A tryptophan on a short helix is the most distinctive residue of this site on the target, a DUF6482 family protein from Marinobacter. Nearby lie an edge strand and a proline-rich loop. Nothing here was made or assayed: all structures and binding outcomes are computed.

Target sequence: MRITLEELRQAANVTIERVDILSLEGQRYMATLYMGGRGQVLSDDHGQTLLFRSSWEIKDTLAVFEPQRLVIIHPSAYNEMIGMDPAPVPPLSIDLQRRKS

Starting 94-residue minibinder: GKRFAKEVNGMSFVLRLIEEGGIPYIVIRVASAEFVLTIRQPVPRRRAELLYRRLLRLMKRFIRRVAEEGITEEFLKQRVIKDFADGIVPVFSQ

Backbone model:
Amino acid sequence: MRITLEELRQAANVTIERVDILSLEGQRYMATLYMGGRGQVLSDDHGQTLLFRSSWEIKDTLAVFEPQRLVIIHPSAYNEMIGMDPAPVPPLSIDLQRRKS
Amino acid sequence: GKRFAKEVNGMSFVLRLIEEGGIPYIVIRVASAEFVLTIRQPVPRRRAELLYRRLLRLMKRFIRRVAEEGITEEFLKQRVIKDFADGIVPVFSQ
Repeated sequence: MRITLEELRQAANVTIERVDILSLEGQRYMATLYMGGRGQVLSDDHGQTLLFRSSWEIKDTLAVFEPQRLVIIHPSAYNEMIGMDPAPVPPLSIDLQRRKS
Repeated sequence: GKRFAKEVNGMSFVLRLIEEGGIPYIVIRVASAEFVLTIRQPVPRRRAELLYRRLLRLMKRFIRRVAEEGITEEFLKQRVIKDFADGIVPVFSQ
């Protein structure tokens, strides 16, 4: 399942519950948007995954939609730790959540 | 367990080393008015103390930045949160 920025802008009453930001090799980042419990990969008009140079570029790009929660996942940090420790360690997960009072 | 907490200019910084079910965890919370960054990461026991000390050193550096630069605006606090999150990643890689 994929979605473009234009499709997102044209959607009525969009609530982005969570954005999973995955750190990829080569300082590339991709986003999966969760809306109504469905995950959709943020993509270009040709069906290819949009790649960003930082997790914060994704946050800034999606700021207008006011996502409630962002989770930044670093599998490469996990892989490096495994190489130094025989016990498996899950990916480093950094949770950024919007506060509501 | 080990615990550090500090509040500066409306930002909250918490670092803990805890054990649950015999597994050490690093727990981090950094908050501004609009956002909370949290981490709850299981870590190898042999590295737990070293990771805690390195993360504490990093956290204190950012606390000083907030205080010394007079950071009081929310967008600047969010930039601190961003930079702190970026600084955490290599600590876990070492």

The binder's fourth strand pairs with target residues Asp95 to Arg99, while its second helix lies against target Trp56, His74, Leu92 and Ile94. All mutations are in the binder, and each variant is compared with the template, the best design up to that point.

## Variant 1: positions 34 and 35

In p.Glu34Val/p.Phe35Trp, the outgoing loop glutamate pairs its backbone with target Arg99, and the strand phenylalanine rests on target Leu96, Gln97 and Arg98. The predicted interaction is greatly weakened, so the template stays. No reliable pose emerges. Tryptophan may be too bulky here, though valine could also be responsible.

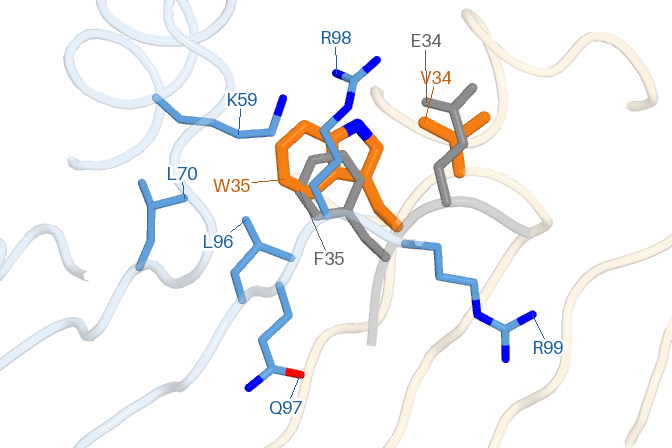
p.Glu34Val/p.Phe35Trp near target Leu96 to Arg99, with old side chains gray, new ones orange and target residues blue. In every panel, a dashed line is a polar contact in that particular model; the text goes by what most predictions agree on, which may be fewer bonds.

## Variant 2: positions 34 and 44

Next, p.Glu34Gln/p.Pro44Met replaces the same glutamate and a loop proline with no lasting target contact. The modelled complex seems about as tightly bound, and the template is unchanged. Gln34 keeps the backbone bond to target Arg99, while Met44 only grazes target Asp85 and Val89. The acid at 34 appears dispensable.

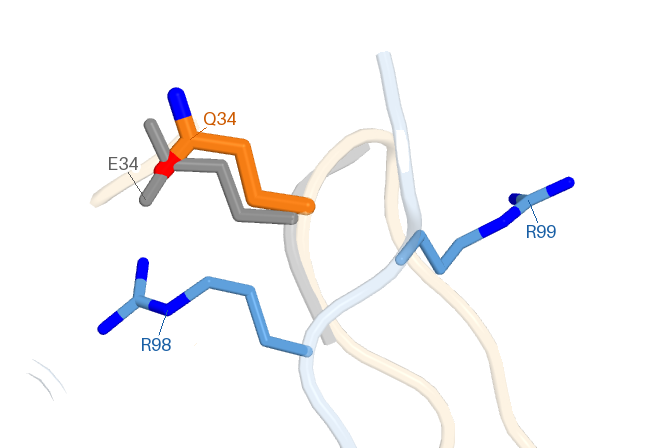
p.Glu34Gln beside target Arg98 and Arg99.

## Variant 3: positions 41, 42, 44 and 86

Consider p.Gln41Tyr/p.Pro42Gly/p.Pro44Arg/p.Asp86Lys. In the template, Gln41 hydrogen-bonds to the target Pro90 backbone and lies on target Leu92, Pro42 sits against that same proline, Pro44 has no stable contact, and Asp86 bonds to target Trp56. The result is a large predicted affinity loss, and the variant is dropped. It has no dependable pose, perhaps because several anchoring side chains change together.

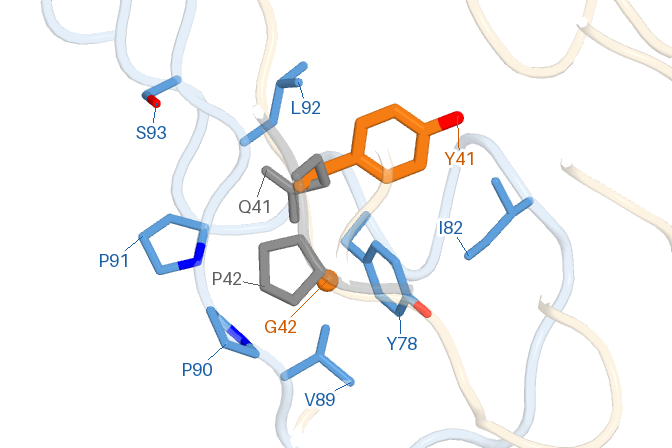
p.Gln41Tyr/p.Pro42Gly beside target Val89 to Ser93.

## Variant 4: positions 36 and 41

The pair p.Val36Gln/p.Gln41Ile changes Gln41 again, along with a strand valine that pairs with the target Gln97 backbone and leans on target Arg99. This sharply lowers predicted binding and is discarded. The pose is unresolved, but isoleucine cannot make glutamine's side-chain hydrogen bond, which is one plausible cost.

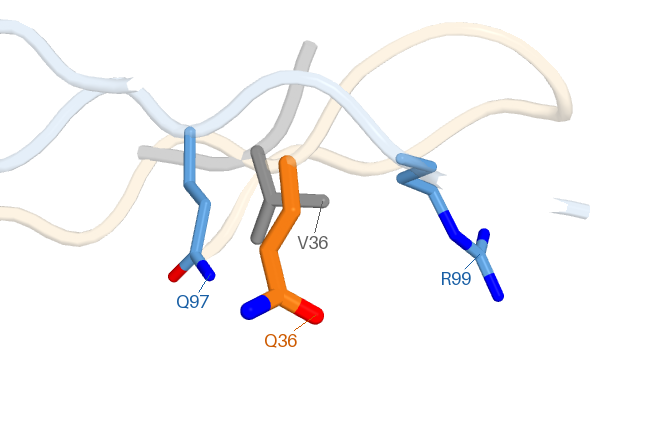
p.Val36Gln next to target Gln97 and Arg99.

## Variant 5: positions 32 and 34

Both loop residues replaced in p.Ser32Thr/p.Glu34Lys hold target Arg99 through backbone hydrogen bonds. Edited this way, the binder is expected to bind more strongly, and it becomes the template. Both bonds persist, so the contacts do not explain the gain. Threonine might steady the loop; charge attraction is an unlikely reason, since lysine and arginine are both positive.

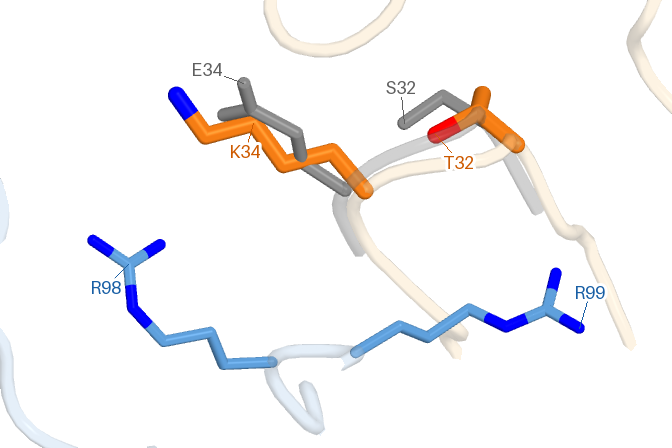
p.Ser32Thr/p.Glu34Lys beside target Arg98 and Arg99.

## Variant 6: positions 33, 39, 92 and 94

In p.Ala33Gln/p.Ile39Thr/p.Phe92Tyr/p.Gln94Met, the old Ala33 and Gln94 merely brush target Arg99 and Tyr78, respectively. Ile39 covers target Ile94, and Phe92 covers target Leu92 while its backbone bonds to target Tyr78. These mutations make a far poorer predicted binder, which is set aside. It docks differently: Gln33 bonds to target Lys59, Thr39 meets target Tyr78, Tyr92 skims target Glu80 and Met94 finds no steady partner. Adding hydroxyls to two hydrophobic anchors may undermine the original pose.

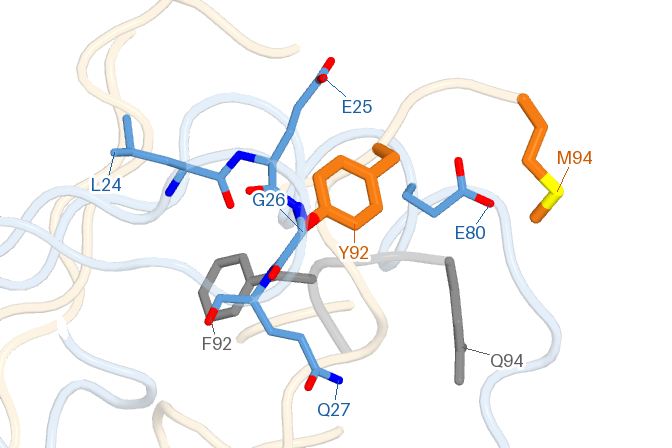
p.Phe92Tyr/p.Gln94Met near target Leu24 to Gln27 and Glu80, with the old binder laid onto the new pose.

## Variant 7: positions 47 and 89

With p.Arg47Phe/p.Val89Asn, the first helix gives up an arginine that bonds to and lies against target Tyr78, and the second a valine resting on target His74. The computed interaction is much weaker, and the template stands. Phe47 touches target Ile82 instead, Asn89 contacts target His74 and Leu92, and binder Phe92 gains packing on target Tyr78. The lost hydrogen bond or an amide in greasy surroundings could be the cost.

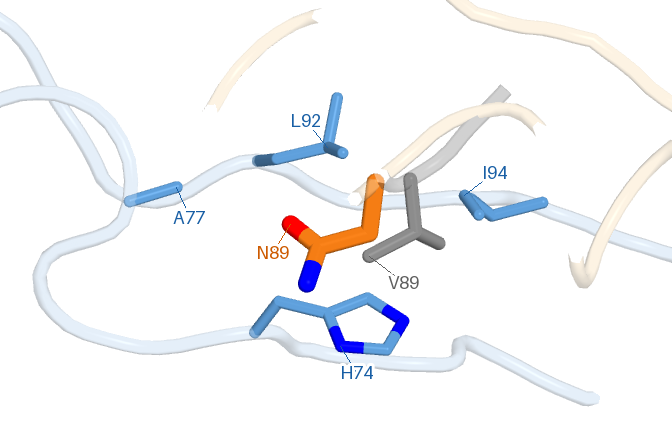
p.Val89Asn among target His74, Ala77, Leu92 and Ile94.

## Variant 8: positions 44, 75, 82 and 93

Now take p.Pro44Tyr/p.Phe75Glu/p.Lys82Tyr/p.Ser93Ala. In this template, Pro44 touches target Tyr78 and Val89, Phe75 has no regular partner, Lys82 lies on target Trp56, and Ser93 grazes target Ala77. The modelled complex seems more tightly bound, and all four mutations carry forward.

Tyr44 packs against target Asp85 and Val89 and bonds to the latter's backbone. Tyr82 spreads across target Ser55, Trp56, Lys59 and Leu96, with a backbone hydrogen bond to Ser55. Ala93 meets target His74, and Glu75 brushes target Trp56. Binder Asp86 loses its bond to that tryptophan, and binder Phe35 its contact with target Leu96. Broader aromatic coverage plausibly helps, though no mutation is isolated.

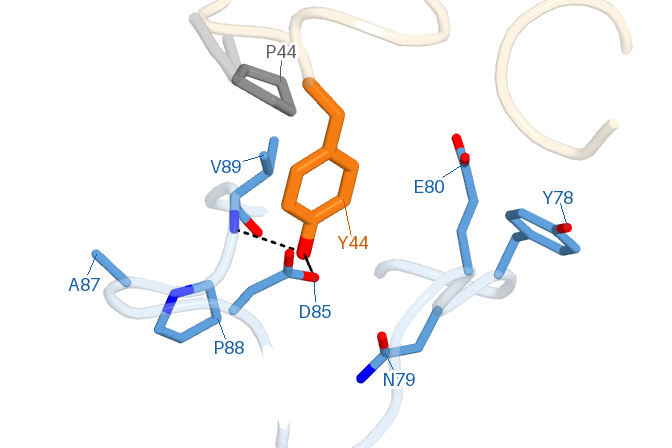
p.Pro44Tyr beside target Tyr78, Asp85 and Val89.

## Variant 9: positions 36 and 70

The mutations p.Val36Glu/p.Gly70Lys replace the valine lying along target Gln97 and Arg99 and a loop glycine with no steady target contact. Predicted affinity gains, making this the new template. Glu36 retains the backbone pairing and the Arg99 contact, binder Phe35 regains target Leu96, and Lys70 still has no partner. An acid may suit the nearby arginine, although no salt bridge appears.

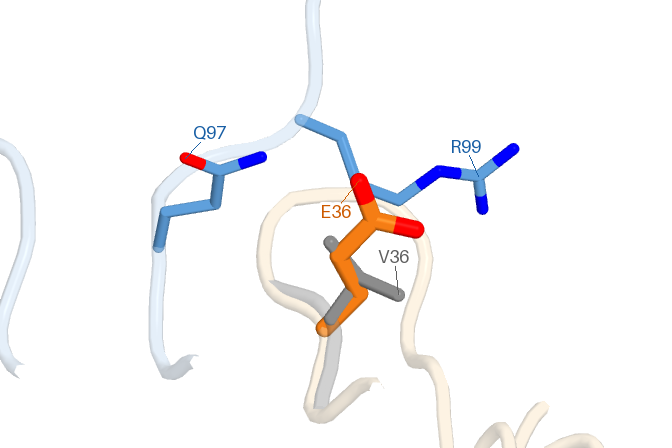
p.Val36Glu alongside target Gln97 and Arg99.

## Variant 10: positions 35 and 89

In p.Phe35Asp/p.Val89Ser, the outgoing phenylalanine covers target Leu96 to Arg98, and the valine sits on target His74. The pair lowers computed binding steeply and is not kept. Asp35 forms a salt bridge with target Arg98 and Ser89 bonds to target His74, while binder Tyr44 and Arg46 lose their hold on target Tyr78. The new polar bonds probably fail to repay the lost hydrophobic burial.

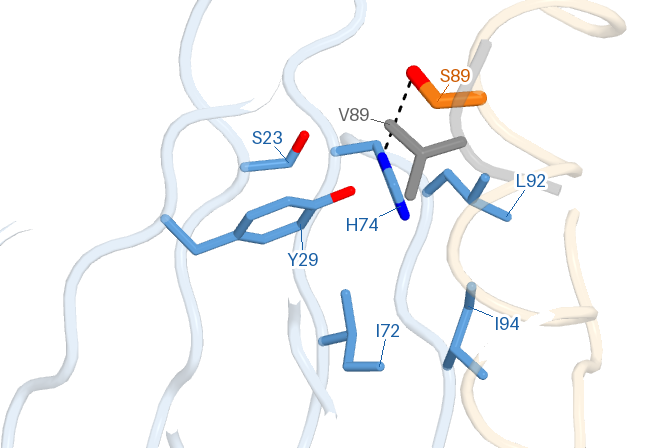
p.Val89Ser near target Ile72, His74, Leu92 and Ile94.

## Variant 11: positions 35 and 44

Then p.Phe35Leu/p.Tyr44Arg swaps that phenylalanine and the tyrosine, which now contacts target Tyr78, Asn79, Asp85 and Val89, with hydrogen bonds to Asn79 and the Val89 backbone. The binder is expected to bind about as strongly, so the template remains. Leu35 touches the target strand only lightly, and Arg44 lies on target Tyr78 and Pro86. Despite the thinner contacts, neither ring seems essential.

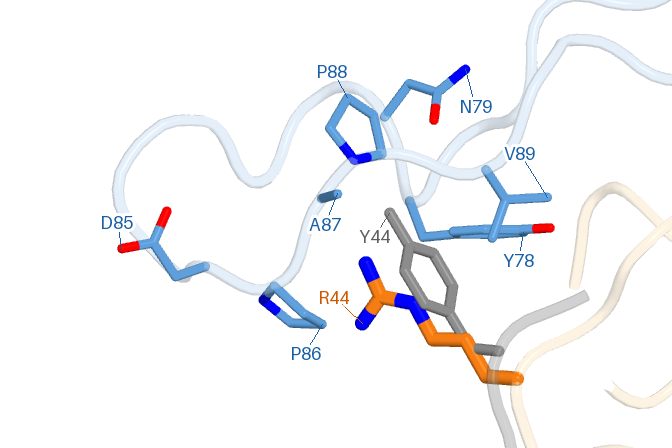
p.Tyr44Arg near target Tyr78, Asp85 and Pro86.

## Variant 12: positions 36 and 82

With p.Glu36Tyr/p.Tyr82Asn, the glutamate beside target Gln97 and Arg99 goes, as does the tyrosine spanning target Ser55, Trp56, Lys59 and Leu96. This makes a much poorer predicted binder, and it is rejected. No trustworthy pose results. Asparagine is probably too small to cover that patch, though the new strand tyrosine may contribute.

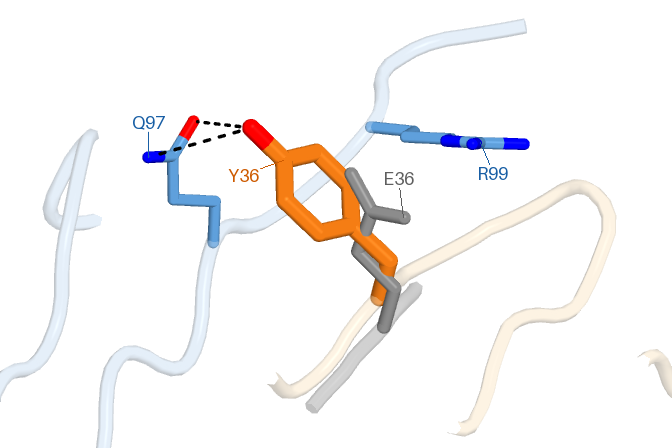
p.Glu36Tyr next to target Gln97 and Arg99.

## Variant 13: positions 39 and 86

The conservative pair p.Ile39Val/p.Asp86Glu alters the isoleucine on target Ile94 and an aspartate now hydrogen-bonded to target Tyr29 and Ser55 and nestled against Ser54. The predicted interaction is greatly weakened, leaving the template in place. Val39 still reaches target Ile94, but Glu86 only skims target Ser54 to Trp56, and binder Tyr82 loses its backbone bond. One extra methylene may push the carboxylate out of position, while valine may also pack less fully.

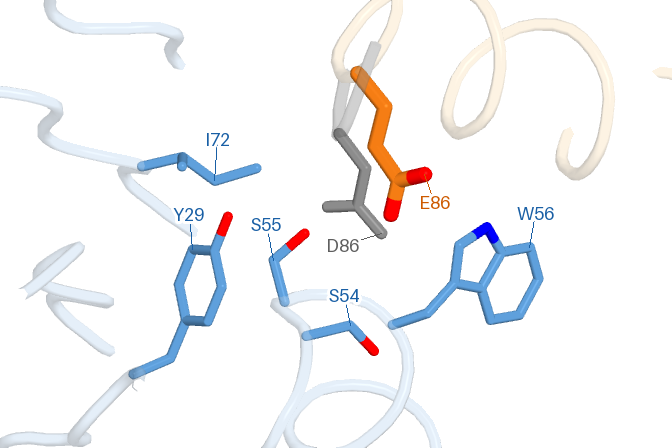
p.Asp86Glu near target Tyr29, Ser54, Ser55 and Trp56.

## Variant 14: positions 78 and 82

In p.Gln78Leu/p.Tyr82Phe, the old helix glutamine grazes target Trp56 and Lys59, beside the tyrosine covering that patch. The modelled complex seems more loosely bound, so neither mutation is retained. Leu78 packs against both target residues, and Phe82 keeps the ring contacts but not the backbone bond to target Ser55. Binder Phe35 and Leu37 lose target Leu96, suggesting a small shift that costs packing along the strand.

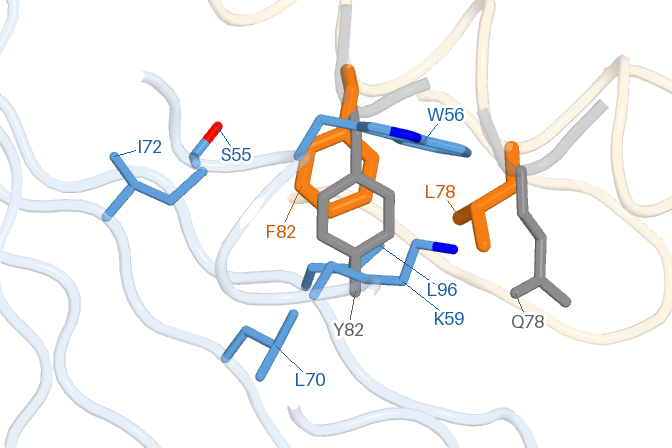
p.Gln78Leu/p.Tyr82Phe against target Ser55, Trp56, Lys59 and Leu96.

## Variant 15: positions 41 and 82

The pair p.Gln41Glu/p.Tyr82Ala replaces the glutamine bonded to the target Pro90 backbone and the tyrosine on target Trp56. Predicted affinity takes a large loss, and the template holds. The model finds no convincing pose. Glutamate cannot normally donate a hydrogen bond to a backbone carbonyl, and alanine offers little surface, so either could explain it.

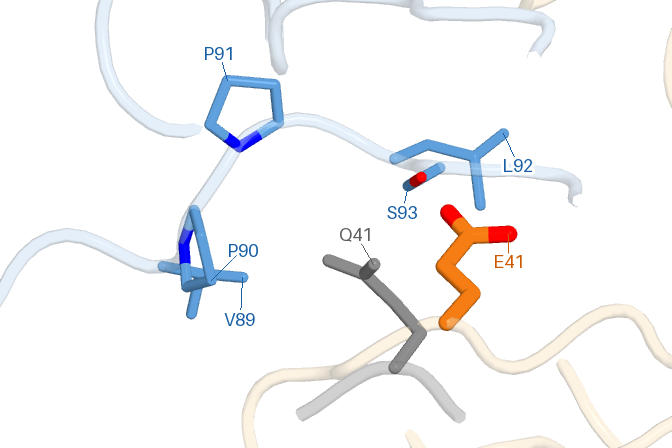
p.Gln41Glu near target Pro90 and Leu92, with the variant laid onto the earlier design's pose.

## Variant 16: positions 36, 42, 79 and 92

In p.Glu36Phe/p.Pro42Met/p.Arg79Glu/p.Phe92Leu, the outgoing residues rest on target Arg99, Pro90, Trp56 and Leu92, respectively, and Glu36 also pairs with target Gln97. The combination lowers predicted binding drastically and is dropped. With no settled pose and changes across the whole interface, the cause cannot be assigned.

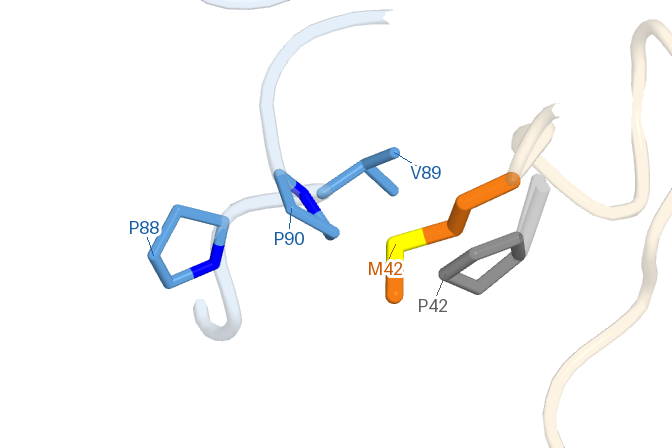
p.Pro42Met near target Pro88, Val89 and Pro90, with the variant laid onto the earlier design's pose.

## What this target wants

The best design is variant 9, which also carries the mutations of variants 5 and 8. It is predicted to bind far better than the start, with a confidently modelled interface.

Final sequence: GKRFAKEVNGMSFVLRLIEEGGIPYIVIRVATAKFELTIRQPVYRRRAELLYRRLLRLMKRFIRRVAEEKITEEELKQRVIYDFADGIVPVFAQ

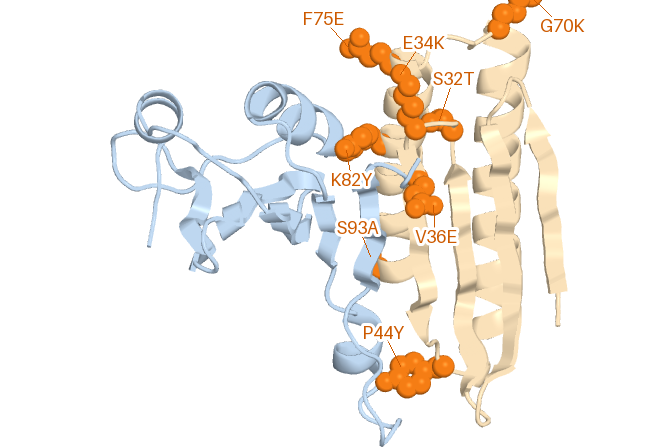
The final complex, with the target pale blue, the binder pale orange and side chains that differ from the start as orange spheres.

The predictions favor a binder strand paired with target Asp95 to Arg99 and backed by hydrophobic side chains: Phe35 or leucine near target Leu96, with Leu37 and Ile39 on target Ile94. Thr32, Lys34 and Glu36 suit the Arg99 end. Binder Gln41 supplies a hydrogen-bond donor for the target Pro90 backbone, with Pro42 alongside. Position 44 is more tolerant, and binder Arg46 and Arg47 engage target Tyr78.

On the second helix, the predictions favor Tyr82 over target Trp56, the short acid Asp86 at target Tyr29 and Ser55, and nonpolar Val89, Phe92 and Ala93 against target His74 and Leu92.

They disfavor polar replacements for the hydrophobic anchors, aromatics at 36, small residues at 82, a longer side chain at 86 and loss of Gln41. Every variant changes several residues, so these preferences are inferences, firmest where the same pattern recurs.